Fitting a nanobody to a bacterial four-helix bundle protein

This site on a bacterial four-helix bundle protein poses a problem of mixed chemistry. Its helices place hydrophobic side chains among charged ones, beside a polar N-terminal loop, so a binder has to cover the greasy patches without leaving buried polar groups unpaired.

The target sequence is: MDESSHSPQRIQDRAFEFACRIVKLHEHLCKKGETARRLGNQLLNSGTSIGANLEEAHAGQSRADFIAKCSIALKEARETHFWLRLLAATNQVSADQLKPLTQEAHEIVAILTTIVRKSKGNTEV

The starting nanobody is: QLQLVESGGGLVQAGGSMRLSCAASRNLNDYFVGWHRQAPGKQRELVAKIIIGFIYYADSVKGRFTISRDNTKNTVYLQMNSLKVEDTAVYYCAATSYFGPDYYWGQGTQVTVSS

This is the structural model for those sequences.
């Protein structure tokens, strides 16, 4: 499916949708063998934490808390991108099969990088 | 191969309602599904989608449109209420694998909302 047909979405909604896709990939990995399952567990943890930290960021009481939580989400997004690339590189799942999700992880990293940078620059902290 | 066939489009007056159906040739368990639309001269846009239990709606249709699916009939629905002239478009059903490259589009069904 071509996902390029979009209305603007909030990053937290996009991250939740991403987490749902990670859960389904994890279920698939659990059927593939022990290495895939173990790497899939790591992927599950980092991939679902992106959205969880963004929920905390939007519930926060201060700009500093928002920046801190978005920075954690960014770290989790980078880790998730790494696990997806590793799964493809080691043929646990074909690279073609993982390409859409890997590209989404890359885009989430880019968006969160920009949010964190602009938030720090705008606050002069 | 997954085939998707939309039905239920047509002409309706503003303020009216219409239900679109999308019949799939096999079960949709491994796919998230959605409805997109393309008005004349415009880019195709996402209207609504279902990802497992999560449902997304475009802001322009929230509160007026409802997406649902019936896995026993391999069918996805779009209930459209309080229709506006700006809802006029060709509506497409789409299915995308959760983490793979597979995606499928239907042929589209025309919805025309007259004032």

All structures and outcomes here come from computation, not from experiment. Numbering runs sequentially along each chain, and residues belong to the binder unless marked as the target's. Each step is made from, and compared with, the best design so far, called the reference.

True or false: with Ile52 to Met in CDR2, the nanobody is predicted to bind less well than the starting design? False; it is predicted to bind better, and becomes the reference. Isoleucine rests against target Cys20 and Lys24, while methionine here keeps only Cys20. Elsewhere, framework Leu46 gains a backbone hydrogen bond with target His6, and Tyr98 settles against target Arg21. A flexible, unbranched chain may let the binder seat more comfortably.

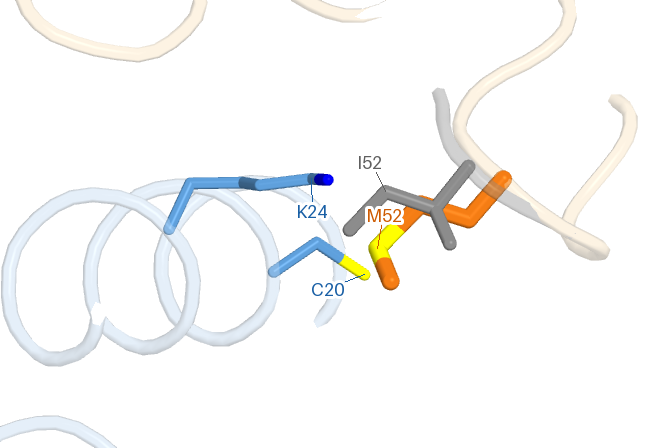
Ile52 to Met, with the old side chain in gray, the new one in orange, and target Cys20 and Lys24 in blue. Each close-up shows one of several predicted models, with close polar atoms joined by dashes; only those that persist from model to model count as bonds in the text.

After Pro101 to Asn in CDR3, how well is the nanobody expected to bind? Probably about as well as before, so the reference stays. Proline lies against target Gln97, whereas asparagine meets target Pro100. The Leu46 bond to target His6 and the Phe99 contact with target Gln97 disappear at little apparent cost.

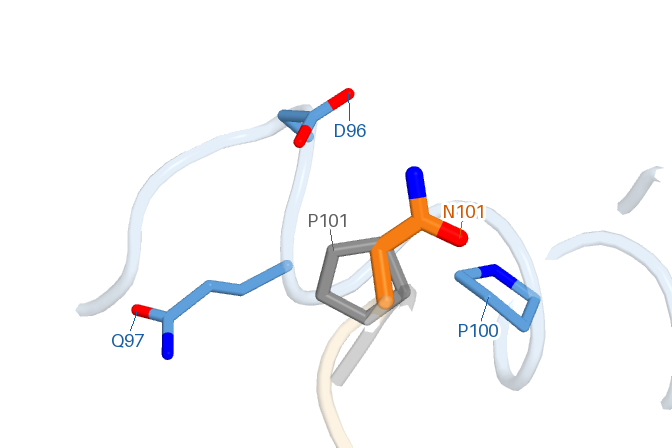
Pro101 to Asn, with target Asp96, Gln97 and Pro100.

What is the best estimate for Gly100 to His in CDR3: does it strengthen, weaken or preserve binding? It weakens it greatly, by this prediction, and is dropped. Glycine only grazes target Gln97 and Pro100, and with histidine the binder cannot be placed reliably. The loop may need glycine's small size or backbone freedom.

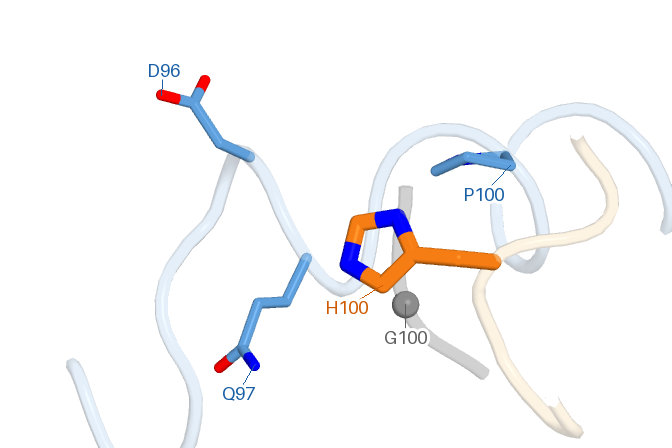
Gly100 to His, with target Asp96, Gln97 and Pro100.

Is it true that with Gly100 to Ala and Tyr103 to Phe, both in CDR3, predicted binding falls below the reference? True, and by a large margin, so neither is kept. Tyr103 brushes target Asp2 in the reference, but the variant has no dependable bound arrangement. Even a methyl group may be too much at position 100, although the lost tyrosine hydroxyl could share the blame.

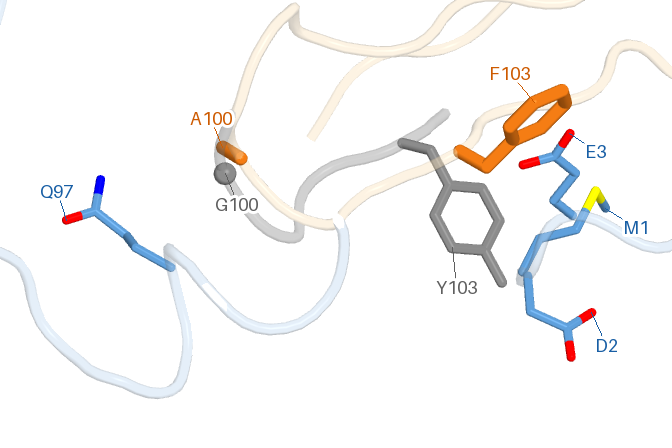
Gly100 to Ala and Tyr103 to Phe, with target Met1, Asp2, Glu3 and Gln97.

How does modelled binding fare after Ser97 to Asp in CDR3? It is probably weaker, and serine stays. Serine lightly touches target Arg21, yet aspartate forms no salt bridge with it, nor any lasting target contact. The Leu46 bond to target His6 also goes. A carboxylate without a partner may be costly here.

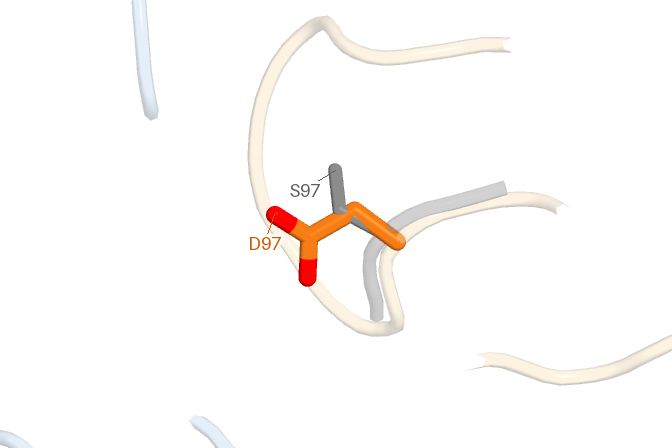
Ser97 to Asp, with no target residue near enough to be drawn.

Would Lys49 to Thr in CDR2, with Tyr103 to Thr, strengthen, weaken or preserve binding? The pair is predicted to weaken it and is set aside. Lys49 makes a salt bridge with target Glu17 and a hydrogen bond to target Gln9, while neither threonine holds a steady contact. Framework His36 and Leu46 also lose contacts with the target's N-terminal loop. The missing charge pair is a plausible cause, but the replacements are not tested separately.

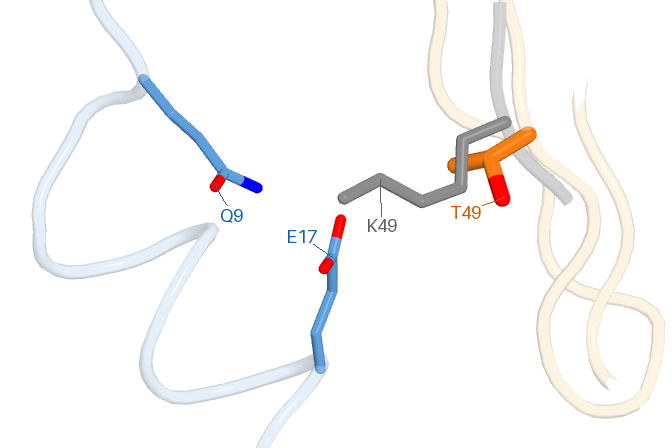
Lys49 to Thr, with target Gln9 and Glu17.

True or false: with Ile51 to Glu and Tyr56 to Val in CDR2, the binder is no longer expected to match the reference? True; predicted binding is far weaker, and both are discarded. Ile51 covers target Glu17 and Cys20, and Tyr56 leans on target Gln9. The variant finds no trustworthy placement. Glutamate may repel target Glu17, and valine may be too short to stand in for the ring.

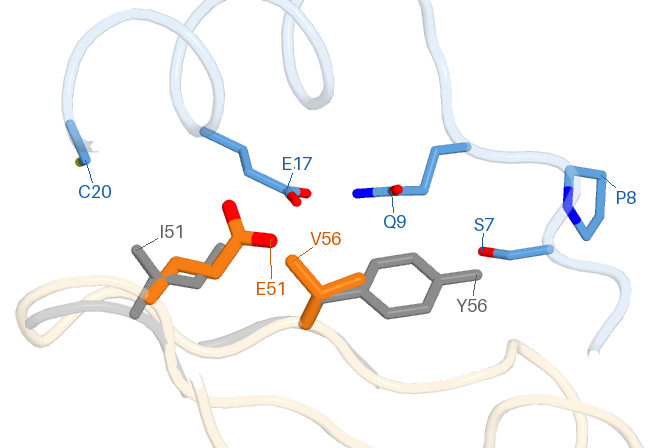
Ile51 to Glu and Tyr56 to Val, laid onto the reference pose, with target Ser7, Pro8, Gln9, Glu17 and Cys20.

After Tyr56 to Trp and Ser97 to Ala, how well is the nanobody predicted to bind? Probably far better, and both enter the reference. Tryptophan keeps the contact with target Gln9 and reaches target Asp13, adding packing and a hydrogen bond. Alanine, like serine, only skims target Arg21, and Phe99 trades target Gln97 for Leu101. The broad indole with its NH donor offers the likelier explanation, though alanine's share cannot be separated.

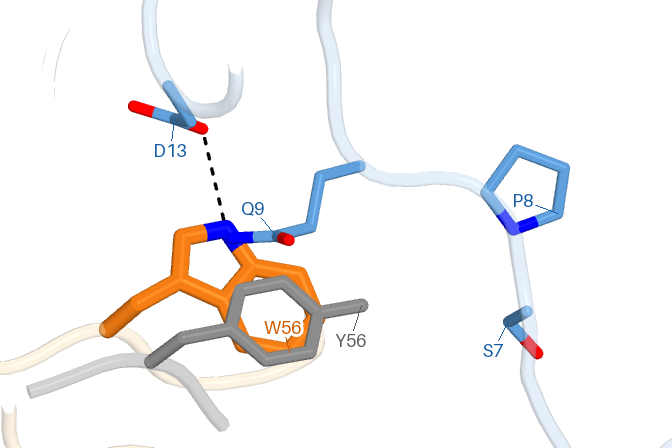
Tyr56 to Trp, with target Ser7, Pro8, Gln9 and Asp13.

Is Tyr98 to Trp in CDR3 expected to strengthen, weaken or preserve binding? It preserves it, by this estimate, and tyrosine stays. Either residue lies against target Arg21 and Lys24 and makes a backbone hydrogen bond to that arginine. Ala97 gains a backbone hydrogen bond to target Arg21, and Tyr103 engages target Asp2, but the added contacts bring no clear benefit.

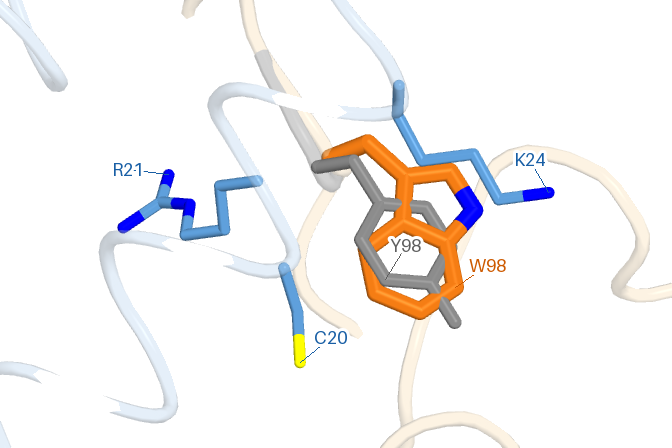
Tyr98 to Trp, with target Cys20, Arg21 and Lys24.

Is it true that Met52 to Phe leaves predicted binding below the reference? True, so methionine is retained. In the current reference it touches both target Cys20 and Lys24, and so does phenylalanine. The contacts therefore do not explain the loss, though a rigid ring may adapt less well than a flexible chain.

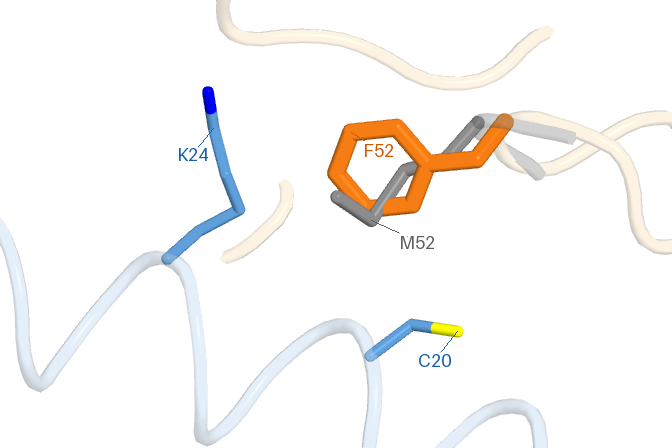
Met52 to Phe, with target Cys20 and Lys24.

How well does the modelled nanobody bind after Thr96 to Gln in CDR3? Probably better than before, and this variant becomes the reference. Both side chains make only glancing contact with target Arg21, and no contact changes elsewhere. Glutamine is longer and lacks threonine's branch near the backbone, but the contacts leave the gain unexplained.

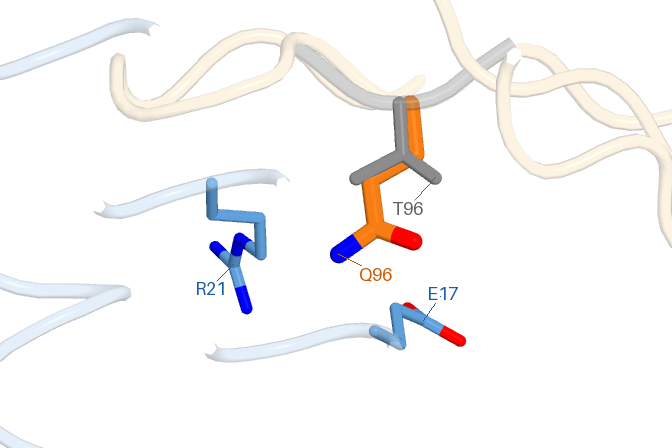
Thr96 to Gln, with target Glu17 and Arg21.

In this updated reference, does Gly100 to His strengthen, weaken or preserve binding? It weakens it greatly, by the computed estimate, and glycine stays. This time histidine presses against target Gln97, which glycine merely brushes, while Lys49 loses its packing against target Glu17. Bulk here may shift the binder out of its preferred seat.

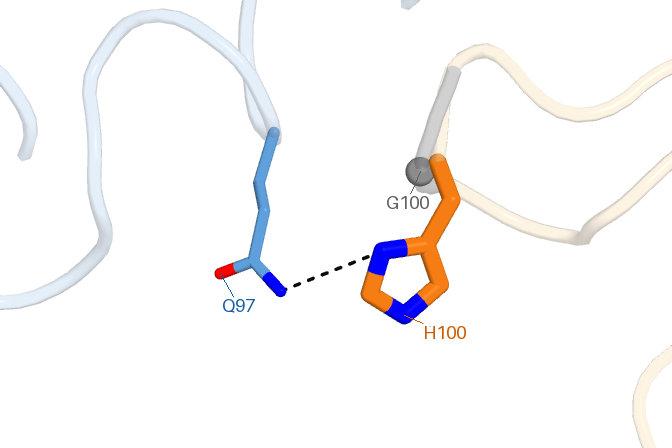
Gly100 to His, with target Gln97.

True or false: with Phe54 to Tyr in CDR2 and Tyr98 to Ser, the nanobody is predicted to bind less well? True, and neither is carried forward. Tyr54 keeps the contact with target Phe16 and adds a hydrogen bond to target Asp13, while Phe32 in CDR1 picks up target Cys20. Ser98 still meets target Lys24 but loses the backbone bond to target Arg21. The ring at 98 may help position that backbone, although either replacement could be responsible.

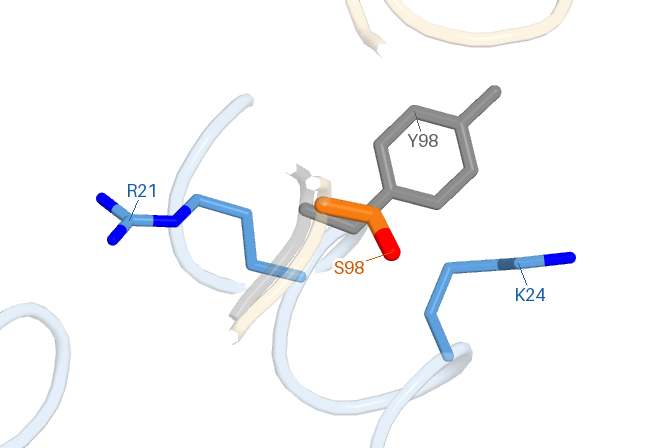
Tyr98 to Ser, with target Arg21 and Lys24.

After Tyr98 to Arg and Asp102 to Ser in CDR3, what happens to predicted binding? It is probably far weaker, and the reference stands. Tyr98 normally engages target Arg21 and Lys24, while Asp102 has no regular target partner. No convincing complex emerges for the variant. Both replacements make the loop more positive, which may be unwelcome opposite those basic residues.

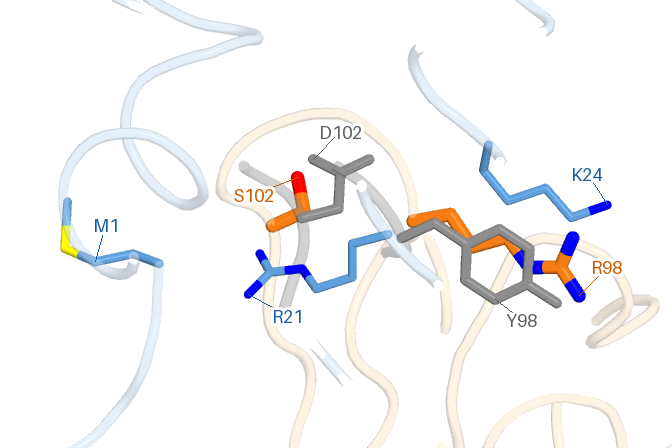
Tyr98 to Arg and Asp102 to Ser, laid onto the reference pose, with target Met1, Arg21 and Lys24.

Do Phe54 to Gly and Phe99 to Met together strengthen, weaken or preserve binding? They weaken it severely, by this prediction, and are dropped. Phe54 sits against target Phe16, and Phe99 in CDR3 nestles among target Lys24, Leu25 and His28. Without these rings the binder's position is uncertain. Hydrophobic anchoring is probably lost, but each ring's part is unknown.

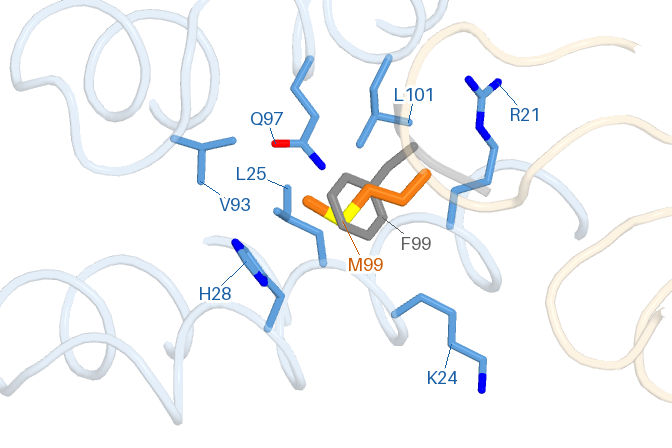
Phe99 to Met, with nearby target residues including Lys24, Leu25, His28 and Leu101.

Is it true that with Asp102 to Thr, the binder no longer matches the reference in predicted binding? True; it falls far short, so aspartate stays. Neither residue holds a lasting target contact. In the framework, Leu46 leaves target Ser7 and Gln9, and both it and Glu45 gain backbone hydrogen bonds to target Ser5. These shifts hardly explain so large a loss, and Asp102 may instead support the shape of CDR3.

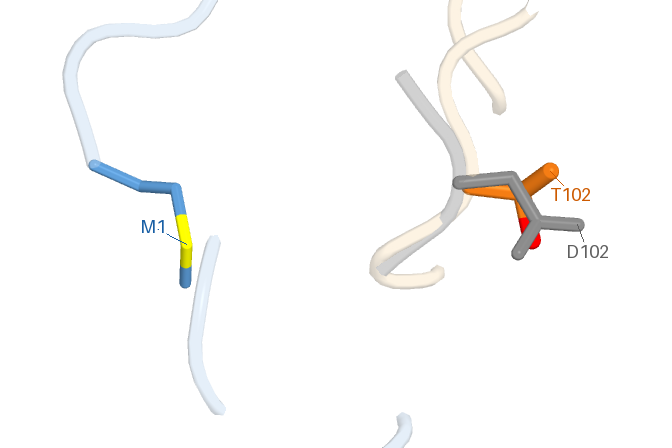
Asp102 to Thr, with target Met1.

The best design overall carries Ile52 to Met, Tyr56 to Trp, Thr96 to Gln and Ser97 to Ala, and is predicted to bind far better than the start.

Its sequence is: QLQLVESGGGLVQAGGSMRLSCAASRNLNDYFVGWHRQAPGKQRELVAKIIMGFIWYADSVKGRFTISRDNTKNTVYLQMNSLKVEDTAVYYCAAQAYFGPDYYWGQGTQVTVSS

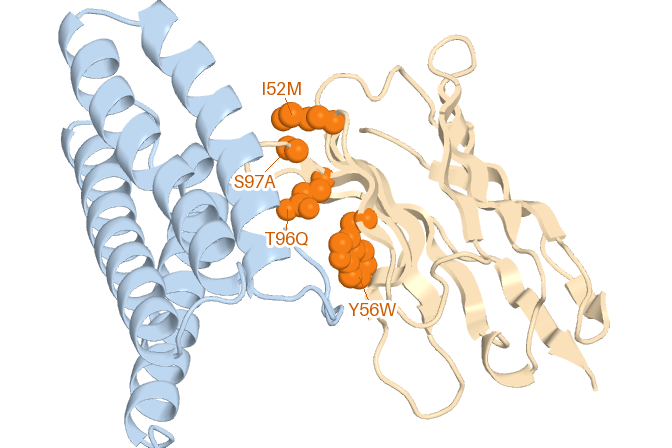
The whole final complex, with the target in pale blue, the binder in pale orange, and side chains that differ from the start as orange spheres.

So what does this target want from a binder? In CDR2, the predictions favor a positive Lys49 opposite target Glu17, a hydrophobic Ile51 and flexible Met52 over target Cys20, an aromatic ring at 54 against target Phe16, and Trp56 reaching target Asp13. In CDR3, they favor tyrosine or tryptophan at 98 along target Arg21 and Lys24, and Phe99 beside target Leu25 and His28. They also favor Gln96, Gly100 and Asp102 despite their scant contact, and accept alanine at 97 and either proline or asparagine at 101. Framework His36, Arg44 and Leu46 hold the target's N-terminal loop.

The predictions argue against histidine at 100, aspartate at 97, phenylalanine at 52 and threonine at 102. More tentatively, because the evidence comes from paired replacements, they discourage even alanine at 100, removing the aromatic rings or Lys49, and placing a like charge opposite target Glu17 or the target's Arg21 and Lys24.